Researcher: The target is a DUF1492 domain-containing protein.

Target sequence: MNAKEYLKQAFYLDKRINSKLEQVESLNALATKATSTLSDMPKSPNRGPSKLEDTIVKIIDLQEEINRDIDNLVDLKKEIANSIFELKDKEEQTVLEKRYLCFNTWEQIAVDMNYSIQYCFNVHRNALGKISIPIKSM

Starting minibinder sequence: GKEERELARKIKKLIAKIFAAEDDDEKALNEIYADLREILEAIKKVEGPAKEMLLAMLLEARGLFNEFLKRYRKAR

Backbone model:
Amino acid sequence: MNAKEYLKQAFYLDKRINSKLEQVESLNALATKATSTLSDMPKSPNRGPSKLEDTIVKIIDLQEEINRDIDNLVDLKKEIANSIFELKDKEEQTVLEKRYLCFNTWEQIAVDMNYSIQYCFNVHRNALGKISIPIKSM
Amino acid sequence: GKEERELARKIKKLIAKIFAAEDDDEKALNEIYADLREILEAIKKVEGPAKEMLLAMLLEARGLFNEFLKRYRKAR
């Protein structure tokens, strides 16, 4: 695994958590619509309490996955932060922190640090060449 | 009946716990998960017209808990 792949792991896990949160919202909306249908709509063959129960079970399972993913994200961010802290150059630390822990775009980082985007890329490349990757955590 | 009213009270207490929990409270998070599972298993055993009402109440608690998870993630 190269340095960039290692550092991006937190971003990908964060995206996965977002997707699961959206799935819960979708299931909640379906369950709410099904509850209204039980009151007002023509019958369907599979309408009833068992379908609502099944939806609630799916939501619980997803929320447990989200909880585990959040715990893993916290641990992964700590590991990445430790790797970044080992860099001697504070400019390199800050660029990597903003990119890989705060999930900022390159445009946001450039504005925040008062850099050109090209200079941000140069700092980033230099930092990637120096950073140590934990072998056992991977 | 008595069992259904007790479950409804448990769900209301759970909702209050979700609202009262601080955004970074891992102990509250774990307690809420355990409560949700316990209440769902108890509702599965309910027979009669109250079951649908209890499931709808639990669904509301689940929605509120999803909003808590969003805040918890930001705090962690």

Modeller: The structures and binding effects described here, however plausible, are computed rather than measured.

Researcher: What does N66L+R73N do to the starting binder?

Modeller: It ranks about the same, so the start remains the parent sequence. Binder Arg73 forms a salt bridge with target Asp14, hydrogen-bonds to Asn18 and lies against Ile17 and Ile70; the shorter Asn73 reaches only Ile70. Binder Leu66 keeps target Val24 and adds Glu25, while binder Leu69 gains target Leu21 and Ile66. Gains and losses may cancel.

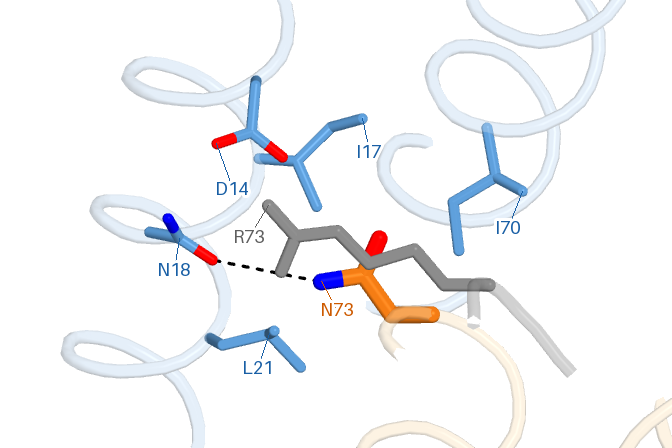
Binder substitution R73N, with the old side chain gray, the new one orange, and target Asp14, Ile17, Asn18 and Ile70 blue. The close-ups each come from a single predicted structure, whose polar contacts are dashed; only those that persist from model to model count as bonds in the text.

Researcher: How about L55W+R73E?

Modeller: That variant ranks worse, and no reliable pose emerges. Binder Leu55 nestles among target Pro49, Leu52, Glu53 and Ile56, where tryptophan may be too bulky. Binder Glu73 would bring a negative charge toward target Asp14. Either substitution could be responsible.

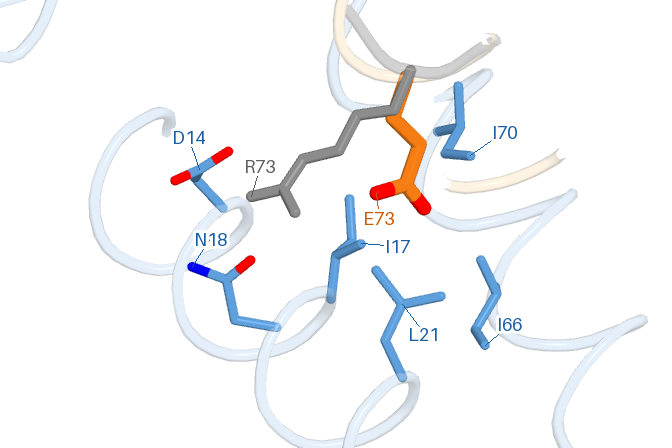
R73E overlaid on the parent's pose, near target Asp14, Ile17, Asn18 and Ile70.

Researcher: What happens with Y33E+R37Y+L40Y, on the binder's second helix?

Modeller: The predicted effect is negative. In the parent, Tyr33 rests on target Gln63, Glu64 and Asn67, Arg37 pairs with target Asp61 and Glu64, and Leu40 covers target Ile56 and Ile60. The variant's placement is uncertain, but removing a positive charge and adding a negative one plausibly suits this acidic stretch poorly.

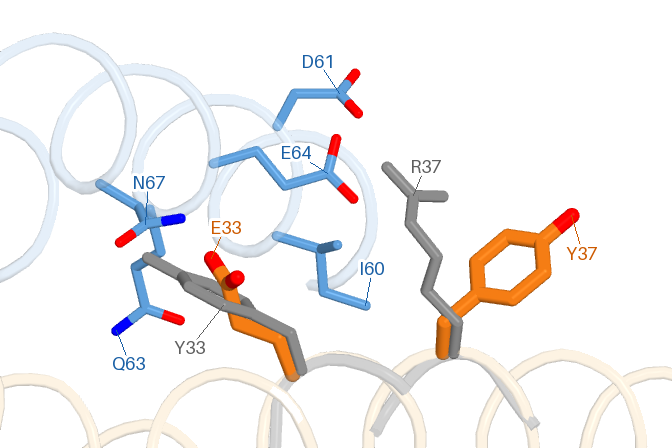
Y33E and R37Y overlaid on the parent's pose, beside target Asp61, Gln63, Glu64 and Asn67.

Researcher: And L55V+K70I, on the third helix?

Modeller: This is a poorer predicted binder, with no dependable model of the complex. Valine may be too short to fill binder Leu55's site, and isoleucine cannot reproduce binder Lys70's salt bridge to target Glu25. The two effects cannot be separated.

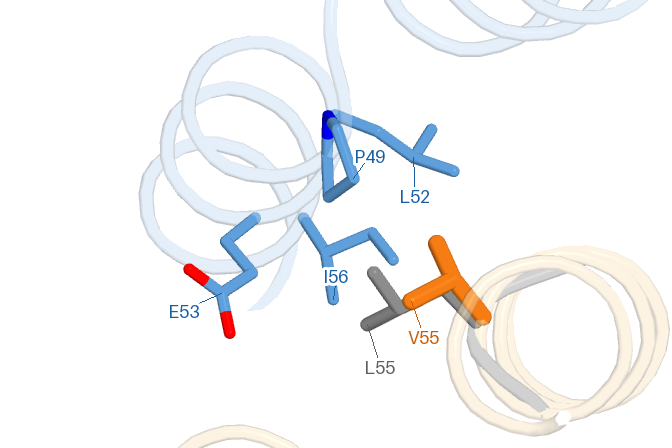
L55V overlaid on the parent's pose, among target Pro49, Leu52, Glu53 and Ile56.

Researcher: How does L55N+Y72F fare?

Modeller: It is predicted to impair binding, and its position on the target is unresolved. Binder Phe72 retains the ring that Tyr72 sets against target Ile70, whereas binder Asn55 puts a polar amide into a largely nonpolar site. That makes L55N the likelier cause, though only by inference.

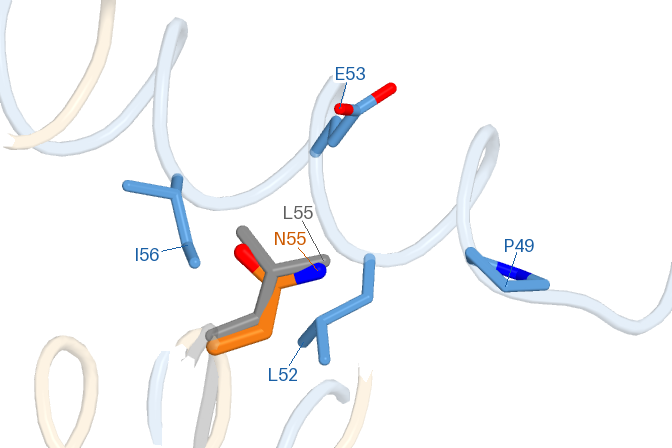
L55N overlaid on the parent's pose, with target Pro49, Leu52, Glu53 and Ile56.

Researcher: What about R73K alone?

Modeller: It ranks far better and becomes the parent sequence. Binder Lys73 preserves the salt bridge to target Asp14 and the packing against Ile17 and Ile70, but gives up arginine's hydrogen bonds to Asn18 and the Asp14 backbone. Elsewhere, binder Leu58 meets target Ile56, and binder Asn66 hydrogen-bonds to the backbone of target Leu21. The helix may sit more comfortably, although these contacts hardly explain so large a gain.

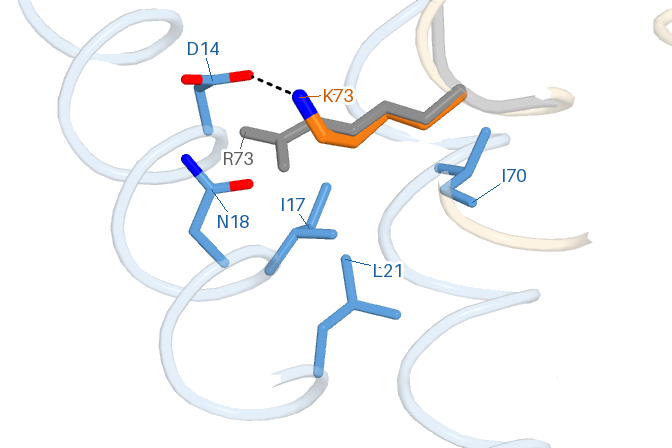
R73K beside target Asp14, Ile17, Asn18 and Ile70.

Researcher: What does R62E+N66E+K70I do on that background?

Modeller: The predicted effect is strongly negative. Binder Glu62 still hydrogen-bonds to target Gln63 but loses arginine's contact with Ile60. Binder Glu66 trades the bond to target Leu21 for others to Asn28 and the Glu25 backbone, which leaves it near Glu25's negative charge. Binder Ile70 also forfeits the salt bridge to that glutamate. Together, the substitutions probably make the binder too negative here.

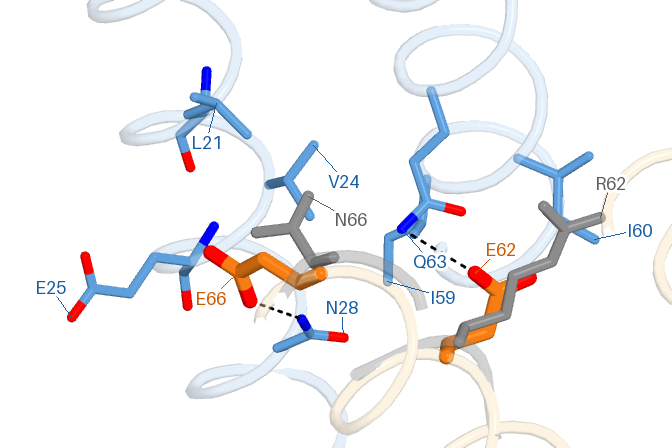
N66E and R62E with target Leu21, Glu25, Asn28, Ile59 and Gln63.

Researcher: And N66L by itself?

Modeller: It ranks worse. Binder Leu66 touches target Val24 and Glu25, but its side chain cannot make Asn66's hydrogen bond to the target Leu21 backbone. Binder Leu58 also loses target Ile56. The starting design lacks both contacts, which might explain why N66L shows no net cost there alongside R73N.

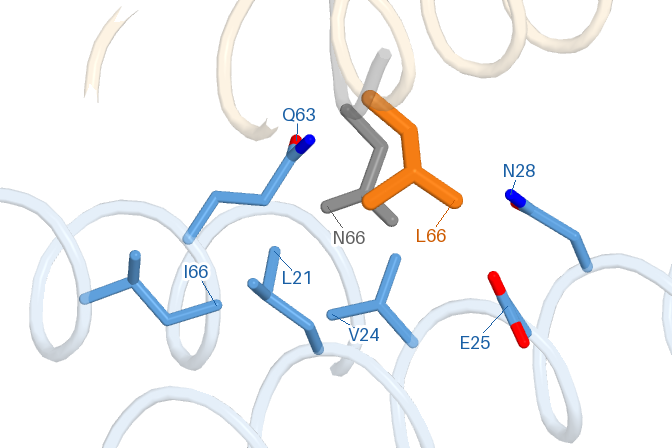
N66L near target Leu21, Val24, Glu25 and Asn28.

Researcher: Where does R37Y+L59A+L69V land?

Modeller: It is a far poorer predicted binder, without a trustworthy pose. Tyrosine cannot form binder Arg37's salt bridges to target Asp61 and Glu64. The other substitutions shorten binder Leu59, which lies against target Asn28, Ala31 and Ile56, and binder Leu69, which meets target Gln63. Lost charge pairing and thinner packing may both contribute.

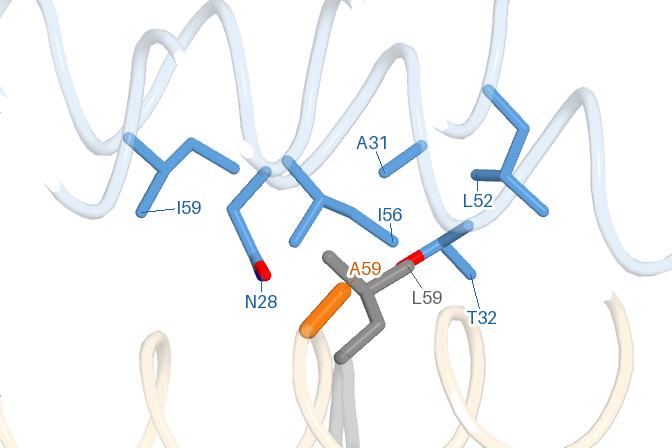
L59A with target Asn28, Ala31, Thr32 and Ile56.

Researcher: What is the effect of L29Q+R62A?

Modeller: The pair is predicted to improve binding, and both join R73K in the parent sequence. Binder Leu29 only grazes target Asn67, whereas Gln29 lies against it and adds a hydrogen bond. Binder Ala62 sheds arginine's side-chain contacts with target Ile59, Ile60 and Gln63, keeping a backbone hydrogen bond to Gln63. Binder Tyr33 shifts its contacts to target Ile60 and Glu64. Either the new amide or the reduced bulk could be helping.

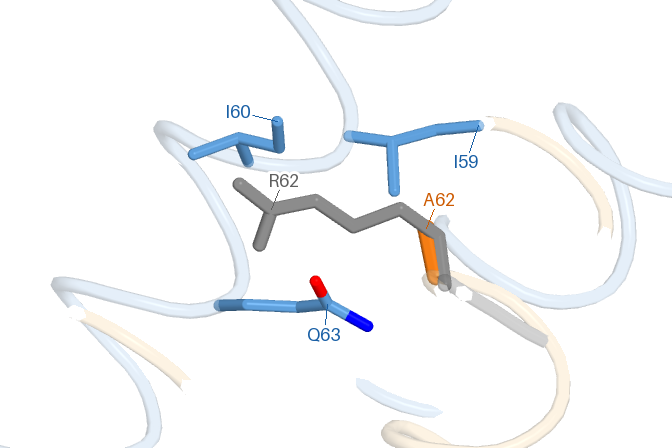
R62A opposite target Ile59, Ile60 and Gln63.

Researcher: How does L58V compare?

Modeller: The ranking is essentially unchanged, so Leu58 stays. Binder Val58 scarcely reaches target Ile56, which leucine contacts directly. Binder Leu40 picks up that same residue, perhaps compensating.

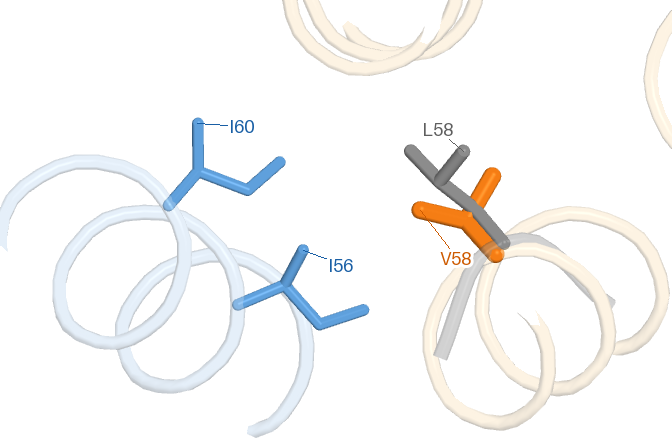
L58V beside target Ile56 and Ile60.

Researcher: What about Q29L+Y33R+K73R?

Modeller: The predicted effect is neutral, and the parent sequence stands. Binder positions 29 and 33 lose their hydrogen bonds to target Asn67 and Glu64, respectively, but still touch them. Binder Arg73 retains the salt bridge to target Asp14 while losing Ile17. Given the earlier R73K result, lysine's advantage may depend on context, or the accompanying substitutions may mask its loss.

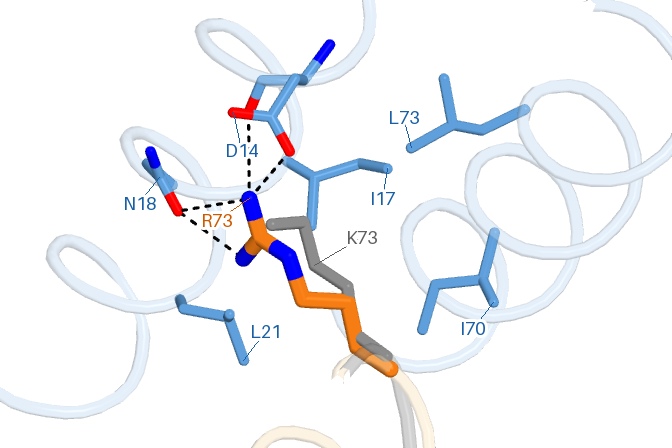
K73R with target Asp14, Ile17, Asn18 and Ile70.

Researcher: And L40V+K44L?

Modeller: This variant ranks level with the parent and is not kept. Binder Val40 holds on to target Ile60 but loses Val57. Binder Leu44 leans on target Glu53 as Lys44 does; that lysine makes no salt bridge, so its charge may matter little.

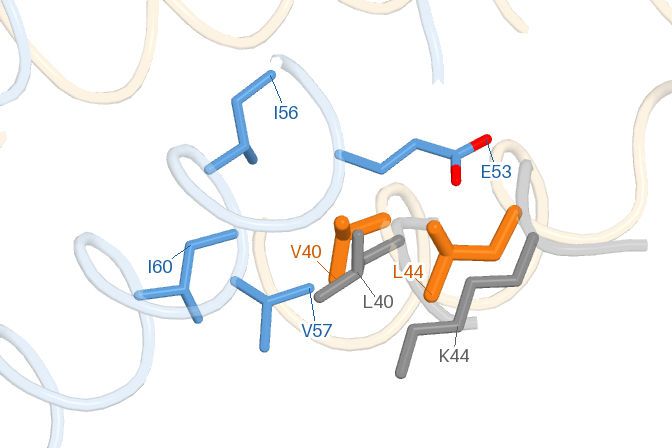
L40V and K44L facing target Glu53, Ile56, Val57 and Ile60.

Researcher: What comes of L40V+L59G?

Modeller: Predicted binding hardly changes, and neither substitution is retained. Binder Val40 again loses target Val57, and Gly59 gives up nearly all of leucine's contact with target Asn28, Ala31, Thr32 and Ile56. Binder Leu36 gains target Ile60 and binder Lys73 gains target Leu73, but the contacts do not readily explain such tolerance.

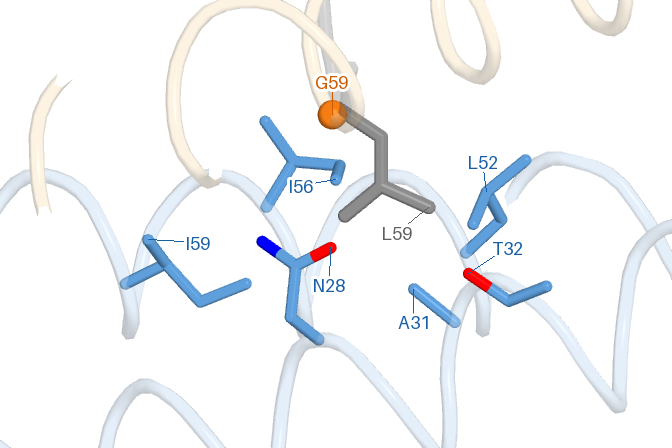
L59G near target Asn28, Ala31, Thr32 and Ile56.

Researcher: How does L55R+N66E rank?

Modeller: Far worse. Binder Arg55 gains hydrogen bonds to target Gly48 and Ser50 and a salt bridge to Glu53, but abandons leucine's packing against Pro49 and Ile56. Binder Lys51 meanwhile loses its own bridge to target Glu53. Binder Glu66 finds no stable partner, where Asn66 engages target Leu21 and Val24. The added polar contacts apparently cannot repay these combined losses.

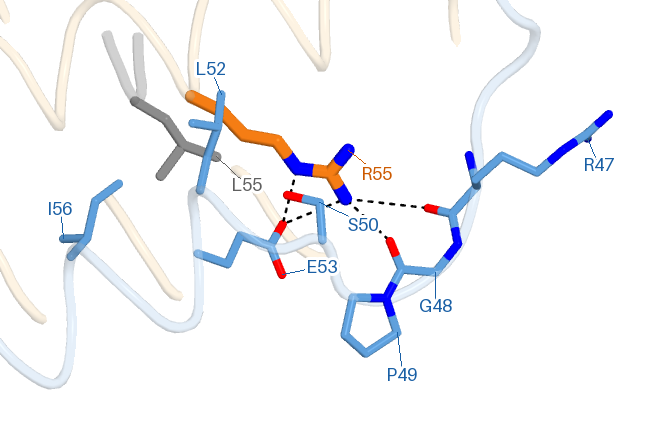
L55R among target Gly48, Pro49, Ser50, Leu52, Glu53 and Ile56.

Researcher: What happens with N30H+E52Y+Y72N?

Modeller: The predicted effect is positive, and all three enter the parent sequence. Binder Asn30 and Glu52 merely brush the target. In their place, His30 rests on target Asn67 and hydrogen-bonds to Asp71, while Tyr52 lies against target Thr35, Pro49 and Leu52. Binder Asn72 largely releases target Ile70, which binder Leu69 now contacts. The new rings plausibly help by extending the interface, though no substitution can be credited alone.

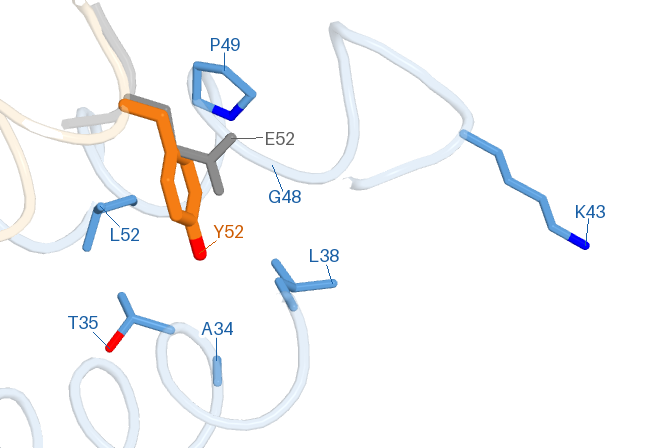
E52Y with target Thr35, Leu38, Pro49 and Leu52.

Researcher: What does R37K do?

Modeller: It ranks about the same, so Arg37 remains. In this parent, binder Arg37 lies on target Ile60 and pairs with Asp61, while Lys37 makes only glancing contact with either. That salt bridge seems dispensable in this background.

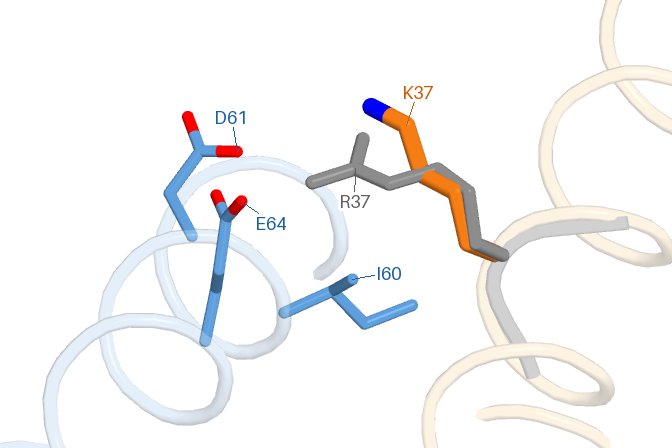
R37K beside target Ile60, Asp61 and Glu64.

Researcher: And Q29A?

Modeller: There is no appreciable predicted effect, and Gln29 is kept. Binder Ala29 preserves a backbone hydrogen bond to target Asn67 but loses glutamine's side-chain bonds and packing. Those contacts appear to add little here, perhaps because binder His30 also covers that asparagine.

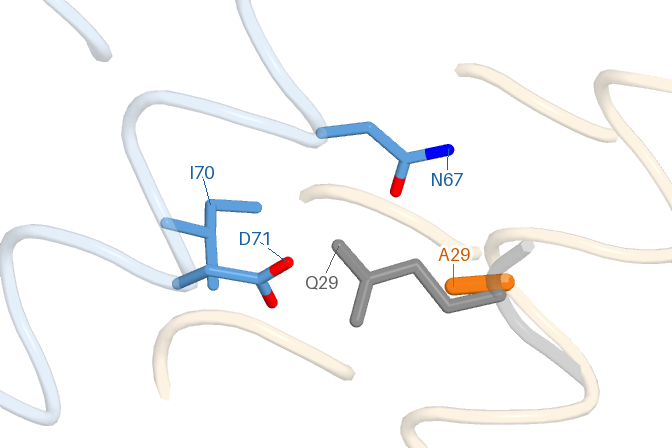
Q29A near target Asn67, Ile70 and Asp71.

Researcher: Which design ranks best overall?

Modeller: The one carrying L29Q+N30H+E52Y+R62A+Y72N+R73K. It ranks far better than the start, and its interface is modelled with confidence.

Its sequence is: GKEERELARKIKKLIAKIFAAEDDDEKAQHEIYADLREILEAIKKVEGPAKYMLLAMLLEAAGLFNEFLKRNKKAR

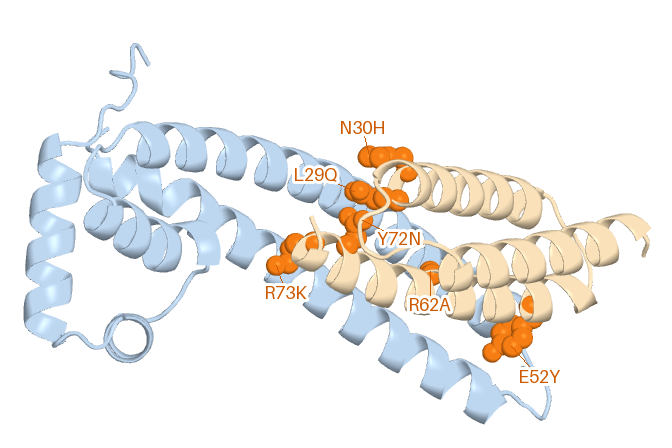
The whole final complex, with the target pale blue, the binder pale orange, and side chains that differ from the start as orange spheres.

Researcher: So what does this target want from a binder?

Modeller: The predictions favor two helices that cover its nonpolar patches and complement the surrounding acidic residues. The clearest evidence concerns binder positions 73 and 66. Lys73 offers a charged tip to target Asp14 and a hydrocarbon stem to Ile17 and Ile70, although arginine ranks comparably in one combination. At binder position 66, a small neutral amide that reaches the target Leu21 backbone is preferred to leucine.

Combined substitutions suggest keeping a medium-sized hydrophobic residue, leucine, at binder position 55, against target Pro49, Leu52 and Ile56. Every variant replacing it ranks worse, though none changes it alone. Also favored, within their combinations, are an aromatic Tyr52 beside that patch, a hydrogen-bonding His30 near target Asp71 and a small Ala62. Binder positions 29, 40, 58 and 59 accept smaller side chains in at least one background, so a modelled contact is not necessarily an essential one.

The predictions argue against combinations that put glutamate at binder position 33, 62, 66 or 73, or that remove the positive charge at 37 or 70. These positions lie on or beside an acidic target surface formed by Asp14, Glu25, Asp61 and Glu64, where added negative charge is expected to weaken binding.